Interviewer: A helical glutamine sits amid the site on our target, UPF0102 protein ENL50_10965 from a Deltaproteobacteria bacterium.

The target is: MFFKQKLGEKGEKLARGYLRKKGYRILEERYRTRFGELDLICREGKTIIFVEVRARKLEDGIKVEESIRDRKIEHLVKSAQVWLGRKRLKGFKLRFDLISVNFAIHPPELVHYPGWIQSHLDL

The starting nanobody is: QVQLQESGGGLVEAGGSLRLSCLGSGLVSRLLLMGWFRQAPGKEREFVASILWVVGAANYADSVKGRFTISRDNAKNTVYLQMSSLKPEDTAVYYCAGSGFYGGTVWGQGTQVTVSS

Modelled complex:
Amino acid sequence: MFFKQKLGEKGEKLARGYLRKKGYRILEERYRTRFGELDLICREGKTIIFVEVRARKLEDGIKVEESIRDRKIEHLVKSAQVWLGRKRLKGFKLRFDLISVNFAIHPPELVHYPGWIQSHLDL
Amino acid sequence: QVQLQESGGGLVEAGGSLRLSCLGSGLVSRLLLMGWFRQAPGKEREFVASILWVVGAANYADSVKGRFTISRDNAKNTVYLQMSSLKPEDTAVYYCAGSGFYGGTVWGQGTQVTVSS
């Protein structure tokens, strides 16, 4: 319990730093909905970016960033709709990014997958 | 994949009403945003209305605010466009569109709406 919670927090901290250096504005952190939690919500220009952060410390070398379940994706999309419904944004594009952080490597390896899910229908 | 089919178009007098339907089939659980667009002869396709599939929050083009209402019925996999106070300038082919985490926009075949004076 404590180890997993601290690892997730460390991963999110690294992701925030990385995204800020990329010029993203952090809008929300750990946004909870009835469908789940969104790790980070960001803005770059007229694009809203929902970021999922996967923090890992591999004990036996298993690659984990490749095991995103369809159910998790559905929960992310549903949670994003809650946030979007409350903000009533117009003229914004939407994007979902994945950031994977591997703490078994020093320094930790961060990989950013921009546009993991993308909508072409403007708000 | 998602497939969309519009229905409910037709001929109606100015001031009248119509309700368009858009039936989704396939992987509809992956939908994020549904919308209606229209294209009049010789004009560019334009946005009419959109709705967030799960939560039902809607947006409208200024030209239709107060006259058109978008809604959805998740149980029937259907999005509706209720059109009231119709004007001749609303005459167009109306297209349903959907987007989700499969990366693209899916379009229906279109349904003709003709508003006569």

How does it meet that glutamine?

Designer: Numbering each chain sequentially, that is target Q81, and it hydrogen-bonds to the backbone of binder L31, W53 and V54. All structures and outcomes here are computed, so experiments might show something different.

Interviewer: The first round makes R30F+F101G in the binder. R30 in CDR1 forms a salt bridge with target D70, and F101 in CDR3 lies against target I73, V77 and I117. What happens?

Designer: The pair is predicted to be beneficial and is kept. F30 covers target D70, I73 and E74, while G101 makes little contact. One ring may replace the other near I73, but neither substitution earns separate credit.

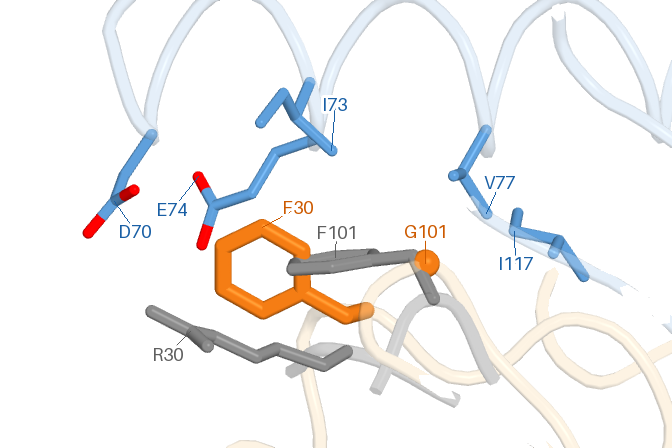
R30F+F101G near target D70, I73, E74, V77 and I117, with old side chains gray, new ones orange and target residues blue. Only one of the repeated predictions is pictured each time, with dashes for its possible hydrogen bonds; some don't hold up in repeat predictions, and the text doesn't count them.

Interviewer: What about S29Y, where the serine only grazes target E74 and K78?

Designer: It gives a poorer predicted binder than the best design so far and is dropped. Tyrosine merely brushes E74, and binder L32 loses target F96, perhaps through a shift in CDR1.

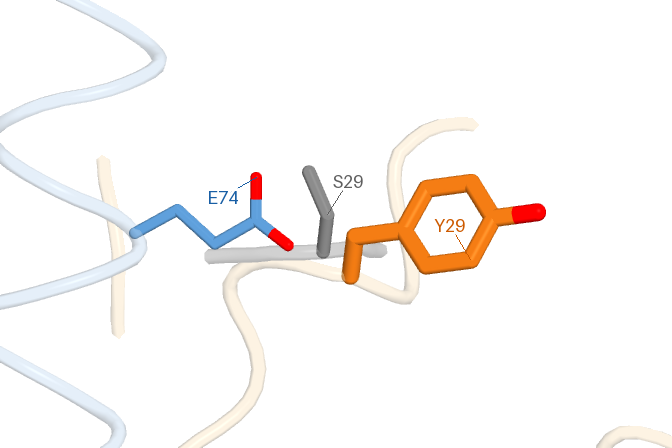
S29Y beside target E74.

Interviewer: And L33F+N59V? L33 rests on target L121 and L123, and N59 in CDR2 on target K90.

Designer: The calculation strongly disfavors it. No reliable pose emerges, leaving the cause unclear.

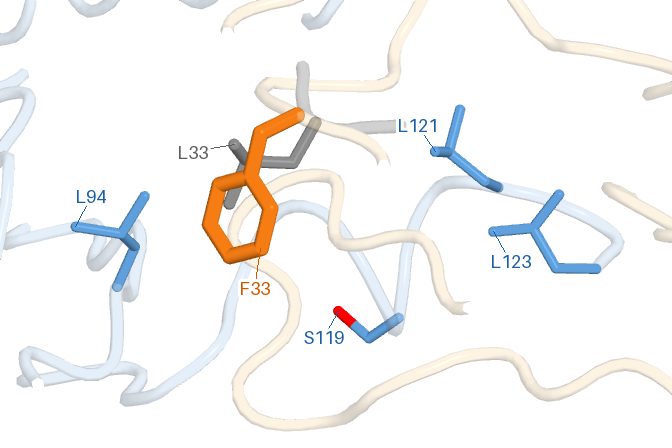
L33F near target L94, S119, L121 and L123.

Interviewer: In S50Y+T105D, S50 in CDR2 hardly reaches target D122, while T105 in CDR3 hydrogen-bonds to target H120's backbone.

Designer: Together they are predicted to stabilize the complex, and both carry forward. Y50 bonds to target L89's backbone and packs against F92 and L123. D105 bonds to target S119 and the backbone of H120 and L121. Plausibly the ring fills a hydrophobic gap while the carboxylate suits backbone amides.

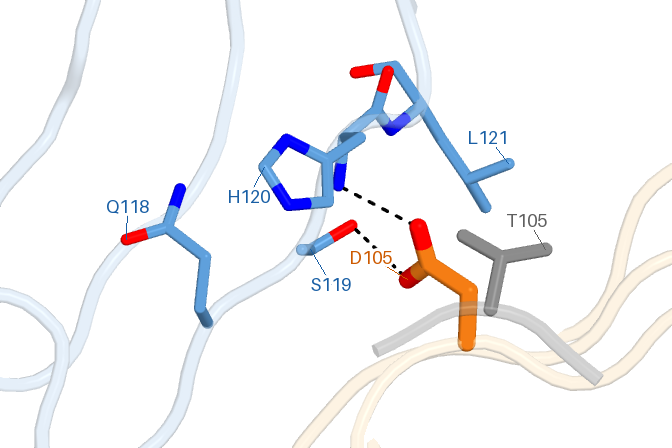
T105D with target Q118, S119, H120 and L121.

Interviewer: How does S99K+G101L fare? S99 bonds to target S119 and touches L121, while G101 skims target I73, V77 and I117.

Designer: It is computed to be very unfavorable. K99 keeps the bond and reaches target L94, and L101 meets I73 and V77, but binder L32 loses target L84 and F96. The added bulk may displace that leucine.

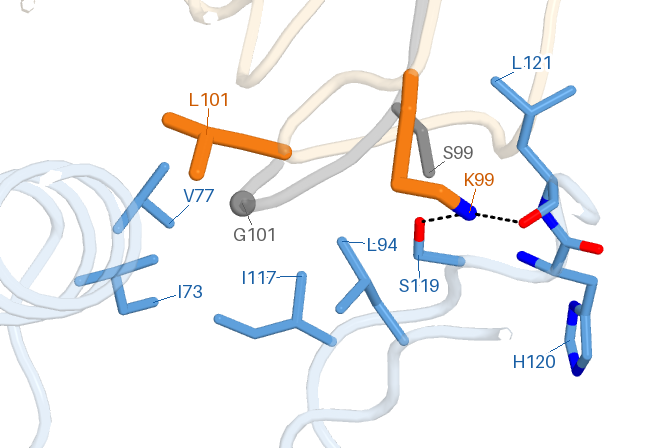
S99K+G101L near target I73, V77, L94, S119 and L121.

Interviewer: Take L33D+V54E. L33 contacts target L123; V54 in CDR2 leans on target K78 and Q81, its backbone bonding to Q81.

Designer: That is a far poorer predicted binder, with no dependable placement. Burying carboxylates where hydrophobic side chains sat is probably costly.

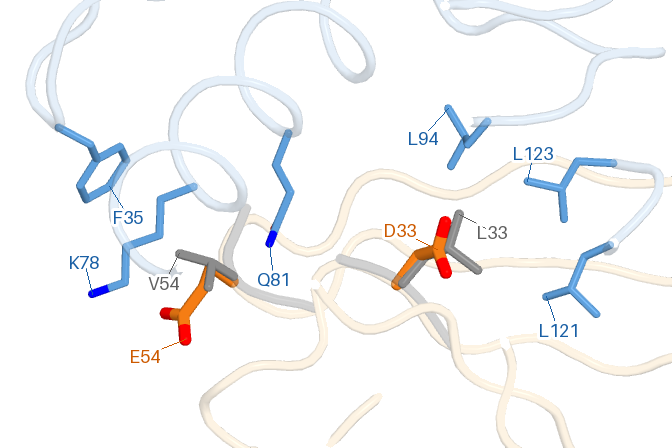
L33D+V54E laid onto the earlier pose, near target F35, K78, Q81, L121 and L123.

Interviewer: And F30W+L52V? F30 now touches target D70 and E74, and L52 in CDR2 touches target Q81 and L84.

Designer: The calculation disfavors the pair. Both keep their partners, and V52 adds target G85. Binder S29 gains a backbone bond to Q81, but binder L32 and V55 lose theirs, which may outweigh the gains.

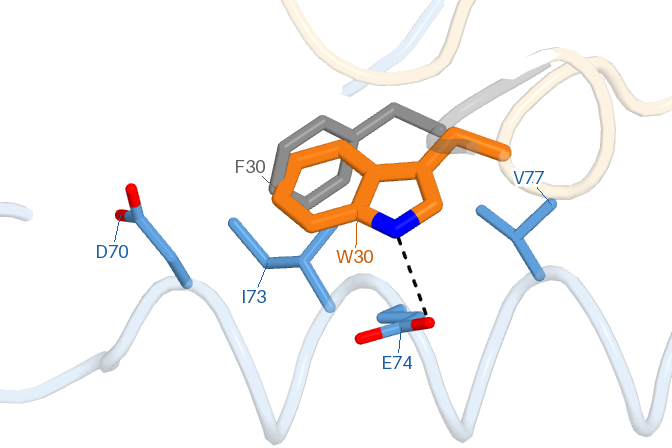
F30W beside target D70, I73, E74 and V77.

Interviewer: G100T changes a CDR3 glycine that just brushes target I117.

Designer: It is computed to be favorable and joins the best design so far. Threonine scarcely touches I117 either, but binder G104 gains a backbone-to-backbone bond with target Q118. Some packing is lost elsewhere, so the benefit may come from loop shape.

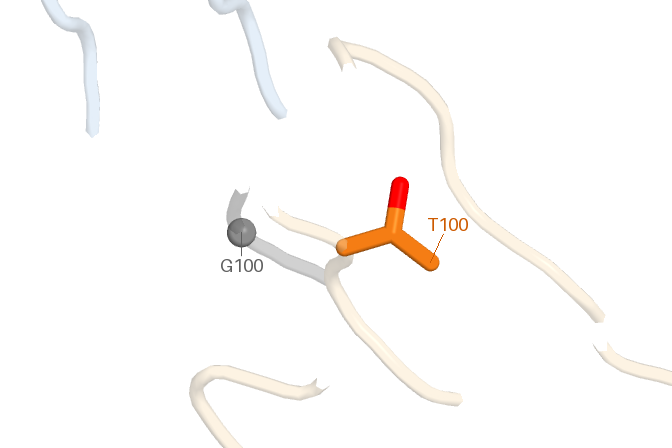
G100T, with no target residue close enough to draw.

Interviewer: What of Y102I? This CDR3 tyrosine hydrogen-bonds to target D70 and lies against D70 and I73.

Designer: It is predicted to be neutral, so tyrosine stays. Isoleucine makes no lasting contact, suggesting the tyrosine's interactions contribute little overall.

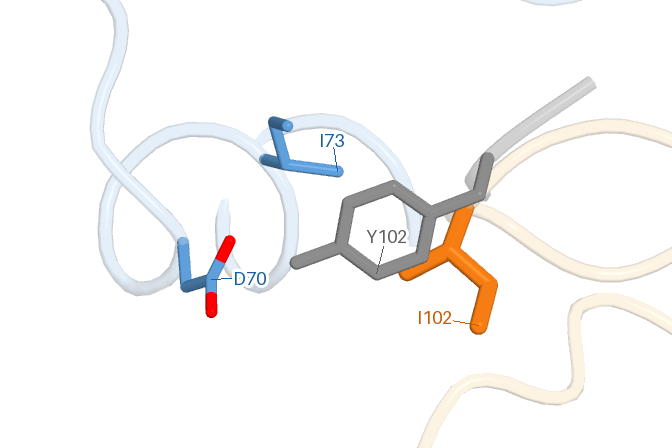
Y102I near target D70 and I73.

Interviewer: Consider L52Y+V55A. L52 sits against target Q81 and L84; V55 contacts target Q81 and V82, with a backbone bond to Q81.

Designer: This round is predicted to be strongly deleterious, and the pose is uncertain. Crowding at 52 or lost packing at 55 could be responsible.

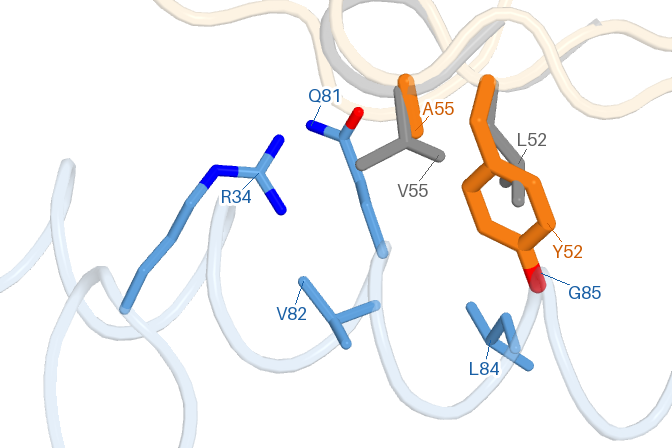
L52Y+V55A laid onto the earlier pose, near target R34, Q81, V82, L84 and G85.

Interviewer: Y102R replaces that same tyrosine lying against target D70 and I73. What follows?

Designer: The calculation favors it, and it is kept. Arginine forms a salt bridge with D70, although binder G104 loses its bond to target Q118. Charge pairing probably supplies what tyrosine and isoleucine cannot.

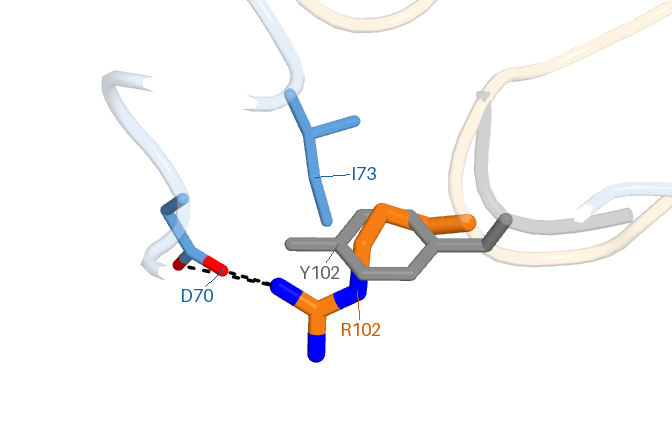
Y102R near target D70 and I73.

Interviewer: And L32T? This CDR1 leucine nestles among target V77, Q81 and L94, its backbone bonding to Q81.

Designer: It is predicted to destabilize the complex greatly. There is no trustworthy pose, but threonine is likely too short and polar for that hydrophobic patch.

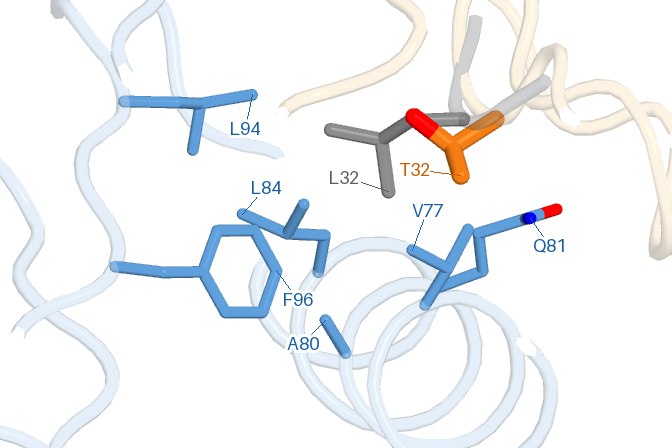
L32T laid onto the earlier pose, among target V77, Q81, L84, L94 and F96.

Interviewer: In N59W, the original asparagine bonds to target L89's backbone and touches K90.

Designer: The result is a much poorer predicted binder. Tryptophan keeps the bond and meets target R88, but binder Y50 loses its L89 bond and F92 packing, and binder F47 loses target L123. The large ring seems to disturb its neighbors.

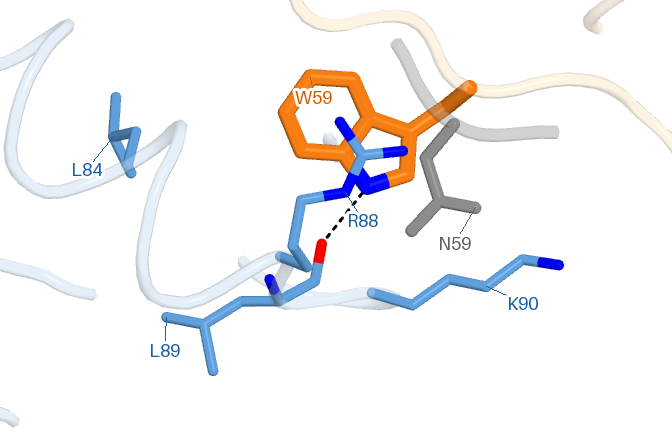
N59W with target L84, R88, L89 and K90.

Interviewer: How about Y50L+S99A? Y50 engages target L89, F92 and L123, and S99 bonds to target S119.

Designer: It is computed to be unfavorable. L50 retains only L123, and A99 hardly reaches the target. Either lost hydrogen bond, or the missing ring, could matter.

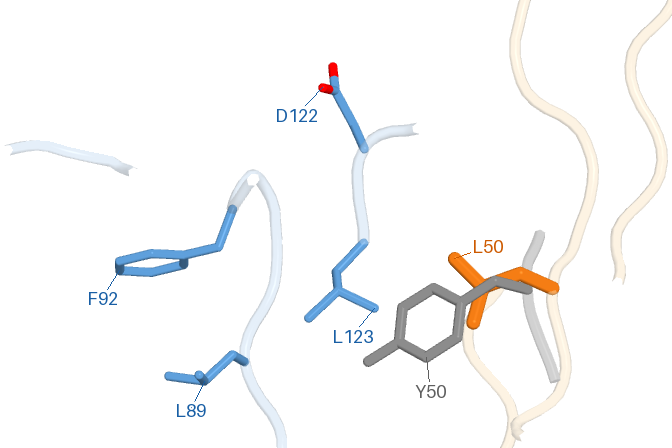
Y50L near target L89, F92, D122 and L123.

Interviewer: And V55Y+G98L? V55 contacts target Q81 and V82, while G98 in CDR3 skims target L121.

Designer: The pair is heavily disfavored by the calculation. Y55 keeps V82 but loses Q81, backbone bond included, and L98 gains nothing. Binder S29, L32 and Y50 also lose contacts, suggesting the bulk shifts the whole interface.

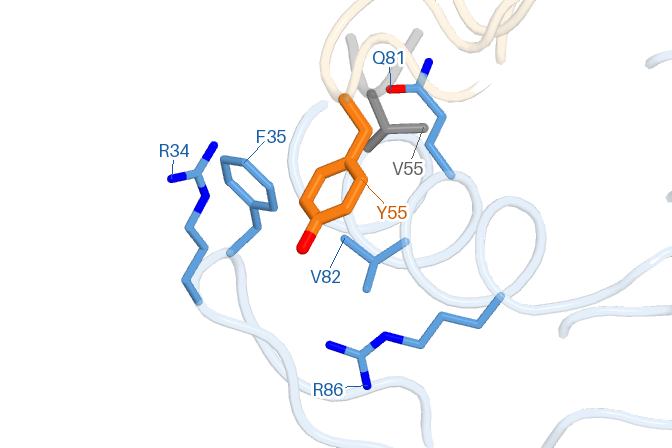
V55Y beside target R34, F35, Q81, V82 and R86.

Interviewer: In L31G+G104S, L31 in CDR1 bonds through its backbone to target Q81, and G104 in CDR3 grazes target Q118.

Designer: A large destabilization of the complex is predicted, without a settled pose. Glycine might loosen CDR1, but the contacts cannot say which substitution is responsible.

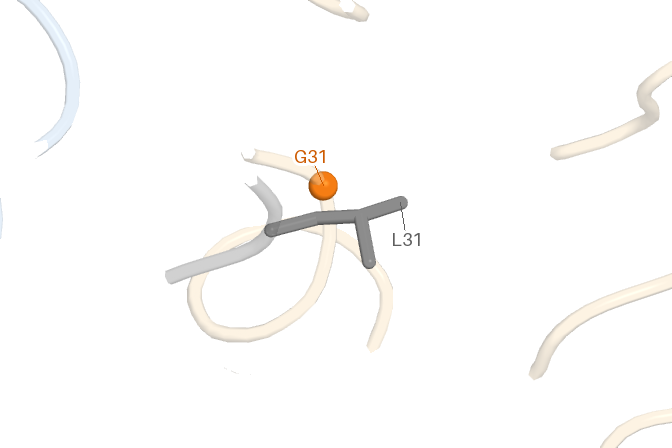
L31G laid onto the earlier pose, with no target residue close enough to draw.

Interviewer: Which design comes out best overall?

Designer: The one carrying R30F+S50Y+G100T+F101G+Y102R+T105D. It is a far better predicted binder than the start, with a confidently modelled interface.

Its sequence is: QVQLQESGGGLVEAGGSLRLSCLGSGLVSFLLLMGWFRQAPGKEREFVAYILWVVGAANYADSVKGRFTISRDNAKNTVYLQMSSLKPEDTAVYYCAGSTGRGGDVWGQGTQVTVSS

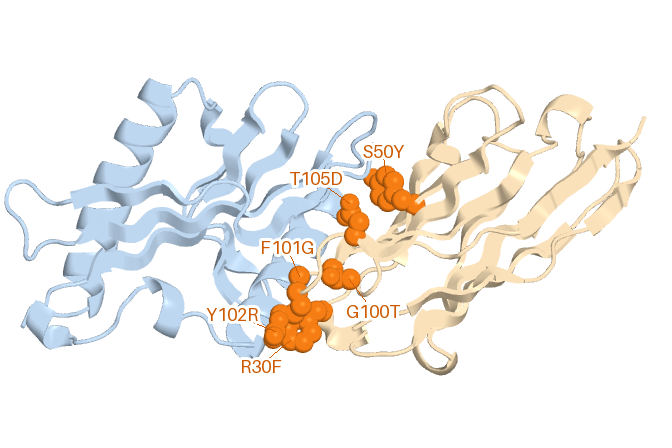
The final complex, with the target pale blue, the binder pale orange and side chains that differ from the start as orange spheres.

Interviewer: So what does this target want from a binder?

Designer: The predictions favor surrounding target Q81 with backbone hydrogen bonds from CDR1 and CDR2, supported by aliphatic side chains at binder L32, L52, V54 and V55. Along the same helix, they favor binder F30 paired with glycine at 101, and arginine at 102 facing target D70. Threonine at binder 100 appears to help indirectly.

Elsewhere, they favor binder Y50 and N59 bonding to target L89's backbone, binder S99 and D105 offering compact polar groups to target S119, and hydrophobic cover for target L121 and L123 from binder L33, F37, F47 and W107.

They disfavor a small polar residue at binder 32 and large rings at 29 or 59. Judging only from paired substitutions, they also argue against acids at 33 and 54, and extra bulk at 52, 55, 98 and 99.